Anthranilate synthase catalyses the first committed step of tryptophan biosynthesis, and the chain used here may represent only one domain of the enzyme. The site was a surface of loops, strands and helices that presented aromatic rings, exposed backbone and several charged groups.

Target sequence: MKVLVIDNYDSFVYNLVQYVGERGAEVEVRRNDVGIEGLKKVEADKIIISPGPGRPENAGVSEEVVKEFSCPILGVCLGHQVIGDVFGAKIGYARRLMHGKVSVIHHDSNGLLEGLENPFHATRYHSLVVCEDGFPACLQISARAEDGEIMGIRHRTLPIEGVQFHPESVLTGEGRKIIDNFLKI

Starting design, a 70-residue minibinder: MEEFRRIAERLEELAEDADPYLANNFLHWLRGLRTFLAQGNLVMLEAVRQNPKFQETMADARAFAERRAQ

In silico complex, binder last:
């Protein structure tokens, strides 16, 4: 199995690569400033869009990847917002700035969240969110923090999901289960 | 190590006053710095310092801090 990671200049990309590689996947990493045709030549079975600084509309090739690839896609933090933006969700201000506070996450126990504790704890670092106002019909909300903010999204018919938190760096076992579930798709 | 701790503290402080779009960048790097500091991982801390998007964020942070002080 070959996994393509779109690196949005993320400080943790190599930790994610190491975890995925330990699960037996061949991992290819490309920064977001490469062209879409070069990415198609990788012939990946699955794609992860990494965290990173900036806004989803300025995340290089990341939005094109969501639009043009048909394989399973996981978006993490910025990548979650990329998925939201591509499918018509609004990206706006979080109710509170989150600089490492722990939140309780409630979820639907489906897709990437199958078999996880409900609720579970996650550390959050963000000031932007996918907004619920005008939320597009082709997406469903898969998880929320206790403050009501959207923490996960799933496309209703395409194998595309995102999470606002960081499954690769959460201290609980639940974050790794999300990545394991993605790799089983 | 102490330089990176000061940078992390600075980004956290500035994030409280910055607009959410600017704060988002500060928070992204704050997470990375805190993690590598807790691990004592100088290799990854230096990789962050050399990251061009981190360097852009630090320039923006300095410009914001100067505007706030005026």
């Amino acid at each position: 199995m070959k996994v393509l990671v779109i690196d949005n200049y993320d400080s943790f990309v190599y930790n994610l690569v190491q975890y995925v590689g330990e699960r037996g996947a061949e991992v290819e990493v490309r920064r977001n400033d490469v062209g879409i045709e070069g990415l198609k030549k990788v012939e990946a079975d699955k794609i992860i869009i990494s965290p990173g600084p900036g806004r989803p509309e300025n995340a290089g090739v990341s939005e094109e990847v969501v639009k043009e690839f048909s394989c399973p896609i996981l978006g993490v933090c910025l990548g979650h917002q990329v998925i939201g933006d591509v499918f018509g969700a609004k990206i706006g201000y979080a109710r509170r700035l989150m600089h490492g506070k722990v939140s309780v996450i409630h979820h639907d126990s489906n897709g990437l969240l199958e078999g996880l504790e409900n609720p579970f704890h996650a550390t959050r670092y963000h000031s932007l969110v996918v907004c619920e106002d005008g939320f597009p019909a082709c997406l469903q909300i898969s998880a929320r923090a206790e403050d009501g903010e959207i923490m996960g999204i799933r496309h209703r018919t395409l194998p595309i999901e995102g999470v606002q938190f960081h499954p690769e760096s959460v201290l609980t076992g639940e974050g790794r289960k999300i990545i394991d579930n993605f790799l089983k798709i | 190590m102490e330089e990176f701790r000061r940078i992390a503290e600075r980004l956290e402080e500035l994030a409280e006053d910055a607009d959410p779009y600017l704060a988002n960048n500060f928070l992204h790097w704050l997470r990375g710095l805190r993690t590598f500091l807790a691990q004592g991982n100088l290799v990854m801390l230096e990789a962050v310092r050399q990251n061009p998007k981190f360097q852009e964020t630090m320039a923006d942070a300095r410009a914001f801090a100067e505007r706030r002080a005026q």

All structures and all effects on binding described here came from computational prediction, not from experiment.

In the starting model, helix 2 of the binder ran across the site, from target Tyr93 and Arg55, past the Pro51–Gly54 loop and Tyr125–Leu128, to Phe12 and Glu168. Helix 1 reached target His99, and helix 4 lay against target Tyr9. In each round, a script applied one or more edits to the best design so far, termed the template.

In round 1, F36I/K53D was assessed, and the variant was predicted to bind far less strongly than the template. Binder Phe36 had rested against target Ser11 and Phe12, and binder Lys53 against target Tyr9 and Pro53. The variant could not be placed reliably, so no new contacts could be read. Losing an aromatic ring or shortening and reversing a charged side chain could each have been responsible.

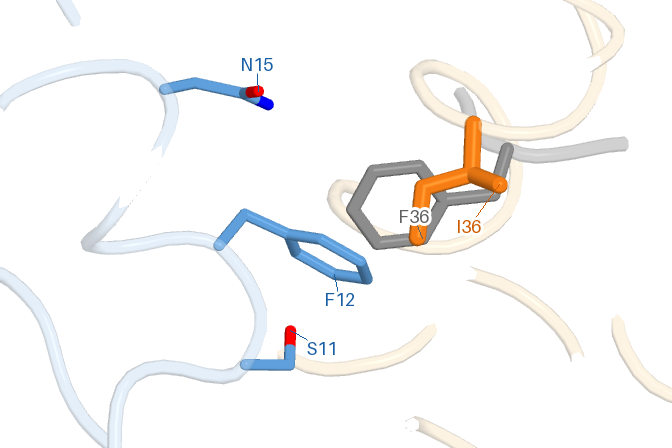
F36I is shown near target Ser11, Phe12 and Asn15, with the old side chain gray, the new one orange and target residues blue. Here and below, any dashes link polar atoms that lie close in one sampled model; the text goes by what most predictions agree on, which may be fewer bonds.

Round 2 assessed R31Q, which performed much like the template in the model. Binder Arg31, in helix 2, had contacted target Phe12 and Tyr125, hydrogen-bonded to His166 and formed a salt bridge with Glu168. Glutamine retained everything but the salt bridge, suggesting that the charge mattered little at this position. The edit was not kept.

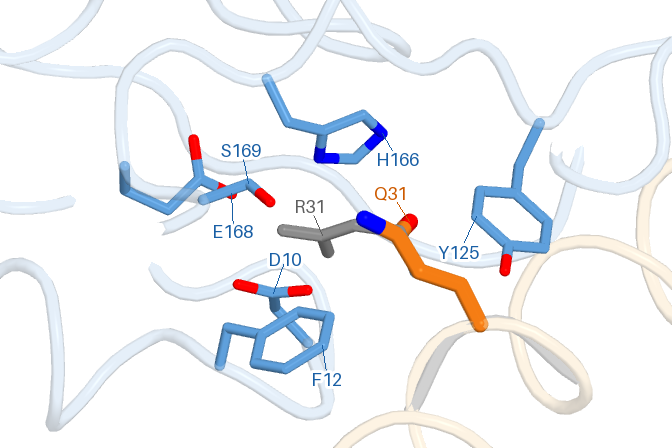
R31Q is shown with target Phe12, Tyr125, His166 and Glu168.

According to the model, R31N/K53P in round 3 likely diminished binding. Binder Asn31 still touched target Phe12 and Tyr125 but engaged neither His166 nor Glu168. The proline at binder position 53 kept target Tyr9 and lost target Pro53, while binder His28 gained a hydrogen bond to the Tyr9 backbone. Asparagine may have been too short to reach His166, although proline could also have disturbed helix 4.

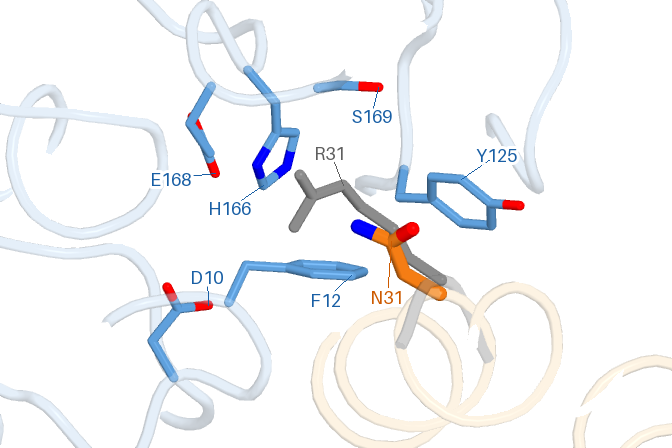
R31N is shown with target Phe12, Tyr125, His166 and Glu168.

Under E16Q/H28F/R31Q/G32N in round 4, predicted binding was improved, and the variant became the template. Binder Phe28 occupied the same place as histidine, against target Asp10, Pro51, Gly52 and Pro53, where a less polar ring plausibly suited the prolines. Binder Asn32 contacted target Phe12, which glycine had only grazed. Gln16 gave up the hydrogen bond to target His99, and Gln31 kept its bond to target His166 but lost Phe12 and Glu168. Binder Met44 and Asn51 also gained contacts with target Ser11 and the Tyr9 backbone, respectively. R31Q had been neutral alone, and no single edit could be credited.

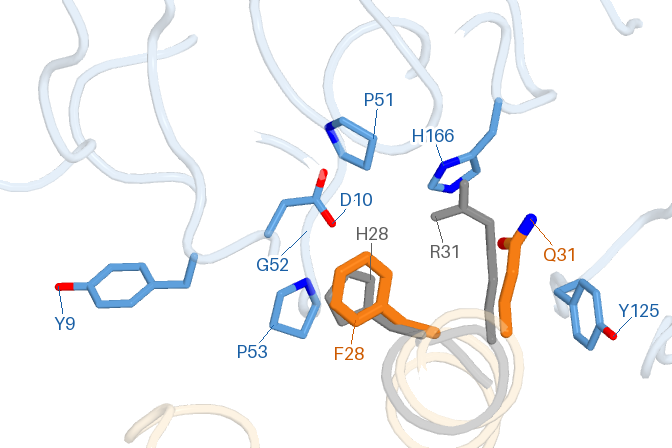
H28F and R31Q are shown with target Asp10, Pro51–Pro53, Tyr125 and His166.

For N24D/F28Y/R34K/M44F in round 5, the predicted strength of binding shrank sharply. The binder shifted on the target. Its Asp24 bonded to target Ser127 but lost the hydrogen bond that asparagine had made to the Gly54 backbone, consistent with a carboxylate being unable to donate one. Binder Lys34 lacked arginine's bonds to target Tyr125 and the His99 backbone. Binder Tyr28 bonded to target Asp10 but left Pro51, Phe44 lost target Ser11, and Glu12 separated from target His99. The cost could not be divided among these changes.

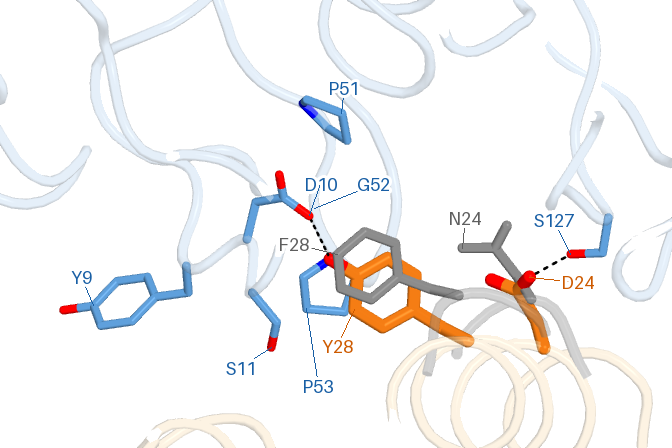
F28Y and N24D are shown with target Asp10, Pro51–Pro53 and Ser127.

The P20D variant of round 6 was expected to bind far less strongly than the template. Like proline, binder Asp20 contacted target Tyr93 and made a backbone hydrogen bond to Ser127. However, the neighbouring binder Tyr21 lost target Arg55, Tyr93 and Leu128, while Leu27 gained target Met98. The rigid proline may have served to position the start of helix 2.

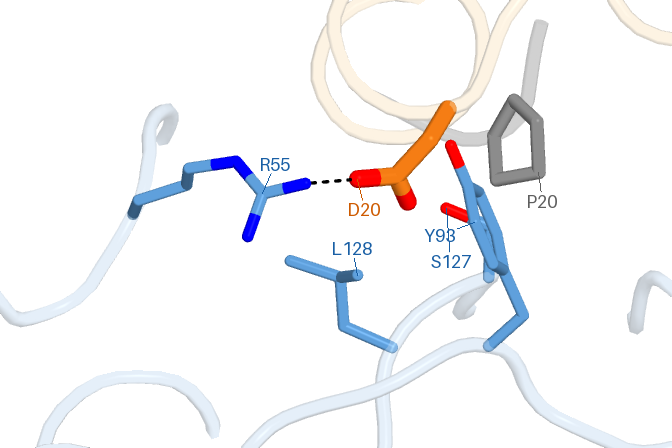
P20D is shown with target Arg55, Tyr93, Ser127 and Leu128.

Round 7 assessed F28Y/N32Y/A47L/K53E, which greatly underperformed the template in the prediction. No dependable binding mode emerged. The edits enlarged binder residues facing the target's Pro51–Pro53 loop, Phe12 and Ser11, and reversed the charge beside target Tyr9. Crowding was possible but could not be verified. As in round 1, an acid replaced binder Lys53, but again alongside other changes.

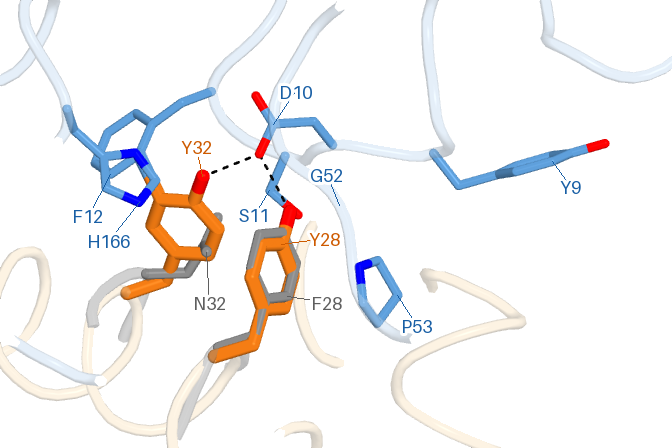
F28Y and N32Y are shown with target Asp10, Ser11, Phe12, Gly52 and Pro53.

The model indicated that E12V/Q16E/P20V/N51L, in round 8, likely diminished binding severely. This variant also lacked a trustworthy placement. It removed the polar groups with which binder Glu12 and Asn51 had bonded to target His99 and the Tyr9 backbone, replaced binder Pro20 beside target Tyr93, and restored the original Glu16. The result agreed with a need for Pro20 without isolating it.

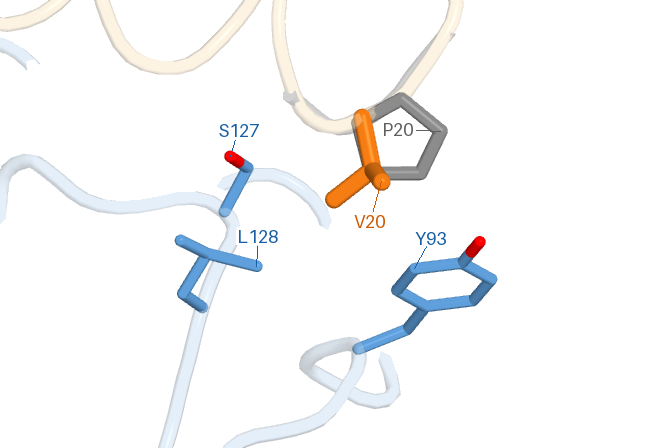
P20V is shown with target Tyr93, Ser127 and Leu128.

With E12Y in round 9, computed binding was impaired. Binder Glu12, in helix 1, had both touched and hydrogen-bonded to target His99. Tyrosine kept the contact but not the bond, and a new contact between binder Leu27 and target Met98 did not compensate. The imidazole of His99 therefore appeared to prefer a carboxylate partner to an aromatic ring.

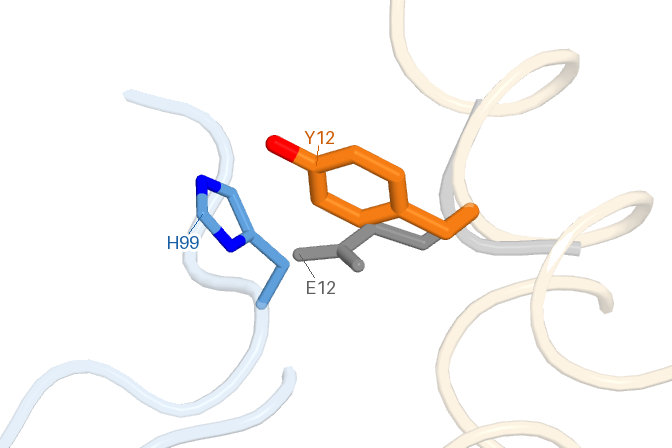
E12Y is shown with target His99.

For L27W/F28Y/N32R/F36A in round 10, modelled binding strength fell steeply. Binder Leu27 had nestled among target Leu97, His99, His126 and Ser127, whereas tryptophan engaged only His99, including by a hydrogen bond. Binder Ala36 scarcely reached target Phe12, and binder Glu12 and Pro20 lost their bonds to target His99 and Ser127. Binder Arg32 formed salt bridges with target Asp10 and Glu168, and Tyr28 bonded to Asp10, but these polar gains evidently did not offset the losses.

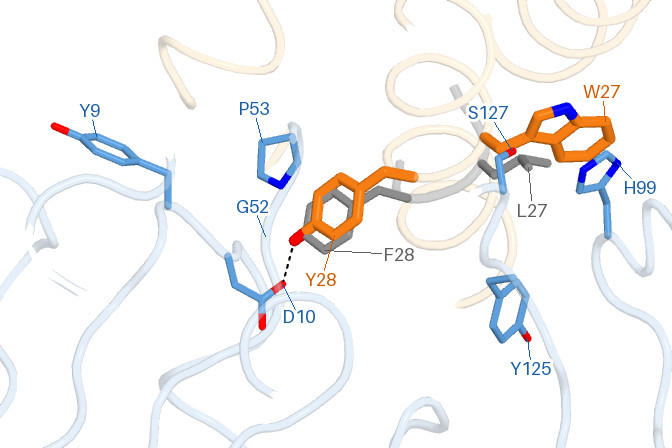
F28Y and L27W are shown with target Asp10, Gly52, Pro53, His99 and Ser127.

Round 11 examined F28Y alone, and the variant was predicted to bind about as strongly as the template. Binder Tyr28 stayed against target Pro51–Pro53 and hydrogen-bonded to Asp10 and the Ser11 backbone. Binder Asn32 gained a bond to target Ser11, but Arg34 lost its bond to target Tyr125 and Met44 left Ser11. Gains and losses apparently cancelled, so F28Y alone was unlikely to explain rounds 5, 7 and 10. It was not kept.

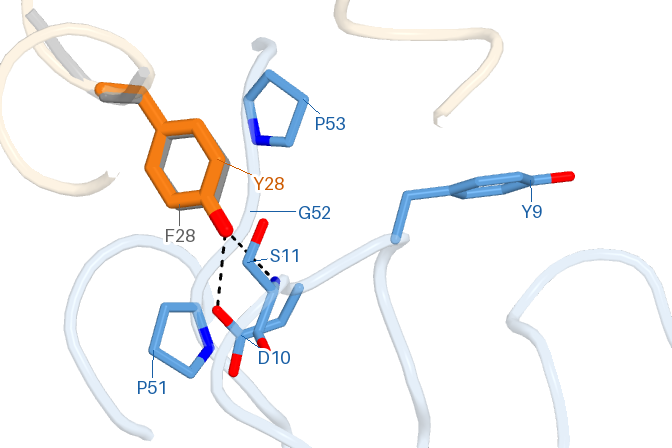
F28Y is shown with target Asp10, Ser11 and Pro51–Pro53.

Assessed in round 12, Y21D/W29F outperformed the template in the model and replaced it. Binder Tyr21 had lain against target Arg55, Tyr93 and Leu128. Aspartate instead formed a salt bridge with Arg55 and a hydrogen bond with Tyr93, complementing the polar ends of both side chains. Binder Phe29 settled against target Pro53, which tryptophan had only brushed in the template, and binder Asn25 also gained contact with that proline. Either edit, or both, could have supplied the benefit.

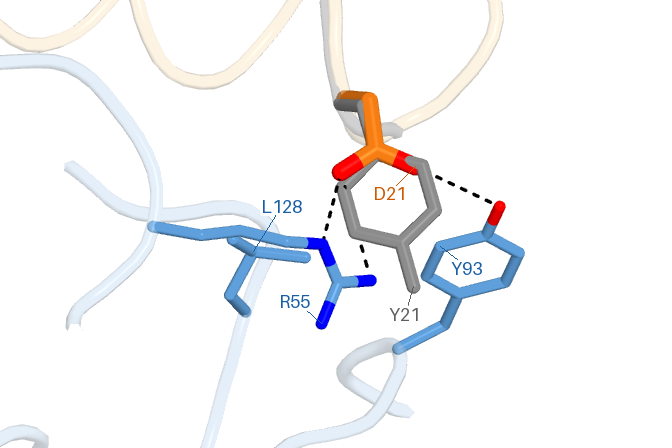
Y21D is shown with target Arg55, Tyr93 and Leu128.

By the model's account, L27F/M44D in round 13 likely weakened binding greatly. Binder Phe27 kept target Leu97, His99 and Ser127 but lost His126, and Asp44, in helix 3, made no stable contact. Binder Asn24 exchanged its bond to the target Gly54 backbone for one to the Ser127 backbone, while binder Asn25 and Leu30 lost target Pro53 and Tyr125. As with tryptophan, a larger ring at position 27 may have unseated helix 2, though neither was tried alone.

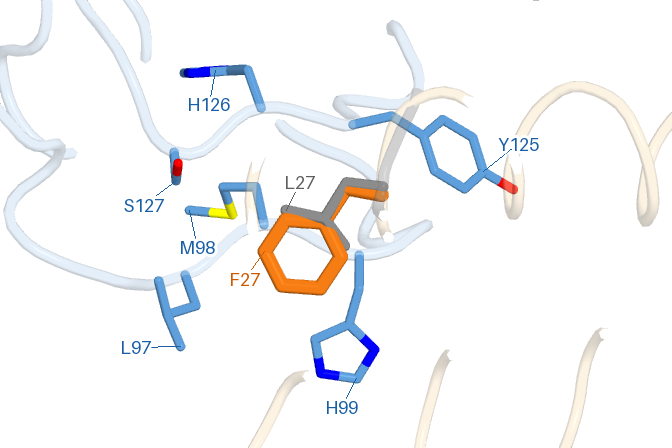
L27F is shown with target Leu97, His99, His126 and Ser127.

Under L30W/P52S in round 14, predicted binding was heavily impaired. Binder Trp30 added target His99 to the Tyr125 contact made by leucine, but binder Leu27 lost target His126 and Ser127, and Asn24 lost its bond to target Gly54. Binder Ser52 only skimmed target Tyr9, against which proline had rested. The indole may have wedged the helix away, with the lost proline a possible further cost.

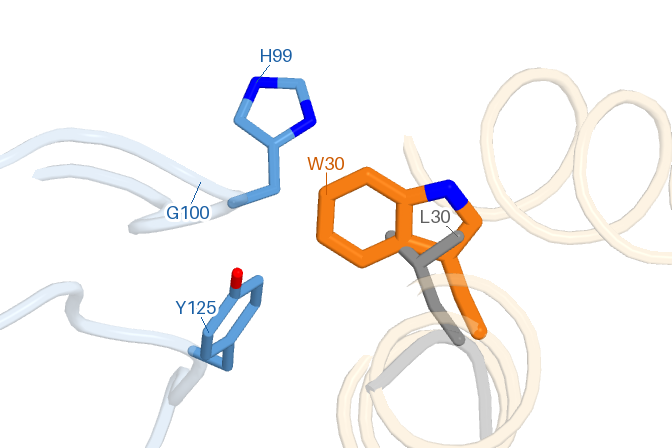
L30W is shown with target His99, Gly100 and Tyr125.

For A23L in round 15, the expected strength of binding dropped markedly. Binder Ala23 had lain just within reach of target Leu97 and Ser127. Leucine contacted both, while binder Asn25 lost target Pro53. These modest changes did not explain so large an effect, although there may have been room for only a small side chain.

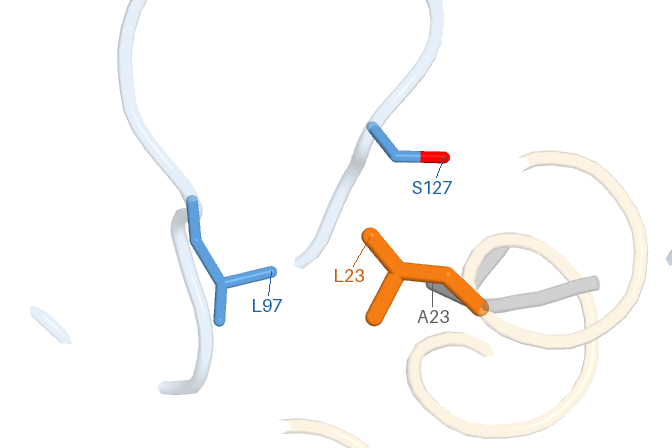
A23L is shown with target Leu97 and Ser127.

The V48T variant of round 16 was computed to bind about as strongly as the template and was not adopted. Valine and threonine are similar in shape, and at this helix 3 position both made only glancing contact with target Ser11. The added hydroxyl found no partner on the target.

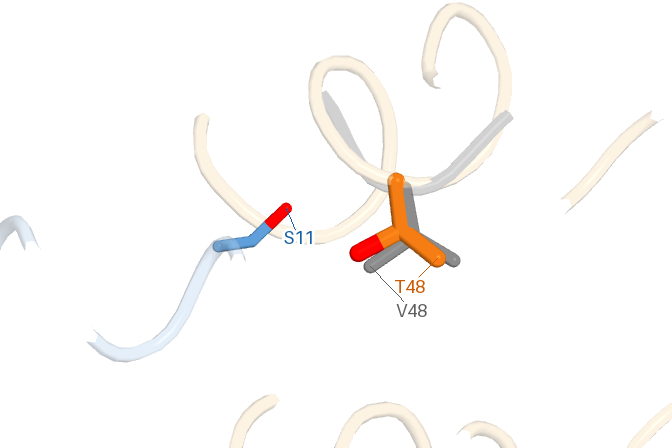
V48T is shown with target Ser11.

Round 17 assessed E12D/F29Y, which performed like the template in the prediction and was not retained. Binder Asp12 preserved the hydrogen bond to target His99 with less surface contact, supporting the inference from round 9. Binder Tyr29 stayed on target Pro53 and added a bond to the Tyr9 backbone, while binder Lys53 lost target Pro53.

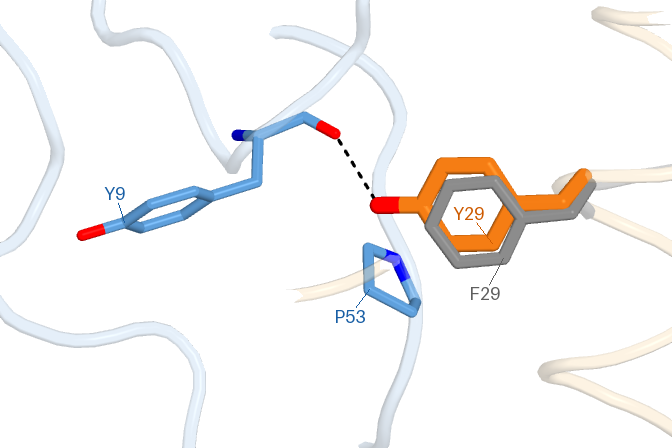
F29Y is shown with target Tyr9 and Pro53.

The model suggested that Q39R, in round 18, likely enhanced binding, and the edit was carried forward. Binder Gln39, in helix 2, had merely brushed target Asn15. Arginine lay against target Phe12 and formed a salt bridge with Glu168. Its long, cationic side chain plausibly suited this pairing of ring and acid, and re-engaged a glutamate left without a salt bridge since round 4.

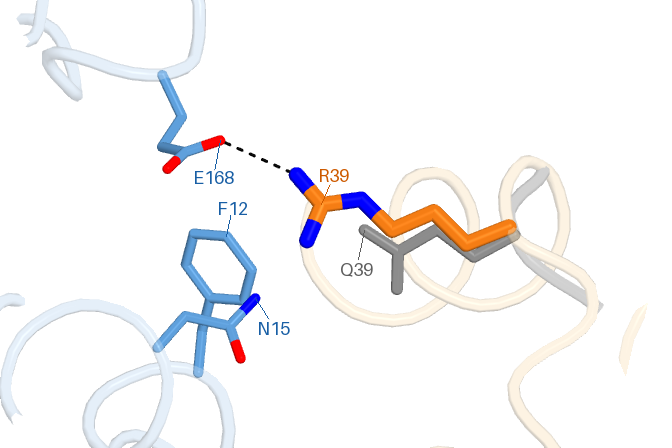
Q39R is shown with target Phe12, Asn15 and Glu168.

The best design overall carried E16Q/Y21D/H28F/W29F/R31Q/G32N/Q39R. It had a confidently modelled interface and was predicted to bind far better than the starting design.

Final sequence: MEEFRRIAERLEELAQDADPDLANNFLFFLQNLRTFLARGNLVMLEAVRQNPKFQETMADARAFAERRAQ

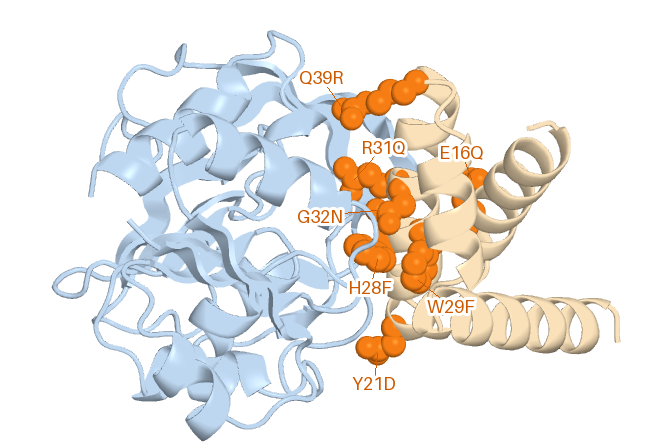
The final complex is shown with the target pale blue, the binder pale orange and side chains that differ from the start as orange spheres.

The predictions favored a closely seated helix 2 with complementary charges toward its ends: binder Asp21 facing target Arg55 and Tyr93, and binder Arg39 facing target Phe12 and Glu168. Between them, they favored phenylalanine or tyrosine at binder positions 28 and 29, over the target's Pro51–Pro53 loop, and either glutamine or arginine at 31, beside target Tyr125. The start of the helix appeared to need Pro20 and a small residue at 23, and target His99 was best served by an acid at binder position 12.

Binder Asn24 and Arg34 supplied hydrogen bonds to the target backbone, while Leu27, Leu30, Phe36, Pro52 and Lys53 supplied close packing. The predictions favored retaining these, although they were altered only in combination. They disfavored added bulk at binder positions 23, 27 and 30, and extra hydrogen bonds or salt bridges brought no predicted advantage when existing contacts were lost in exchange.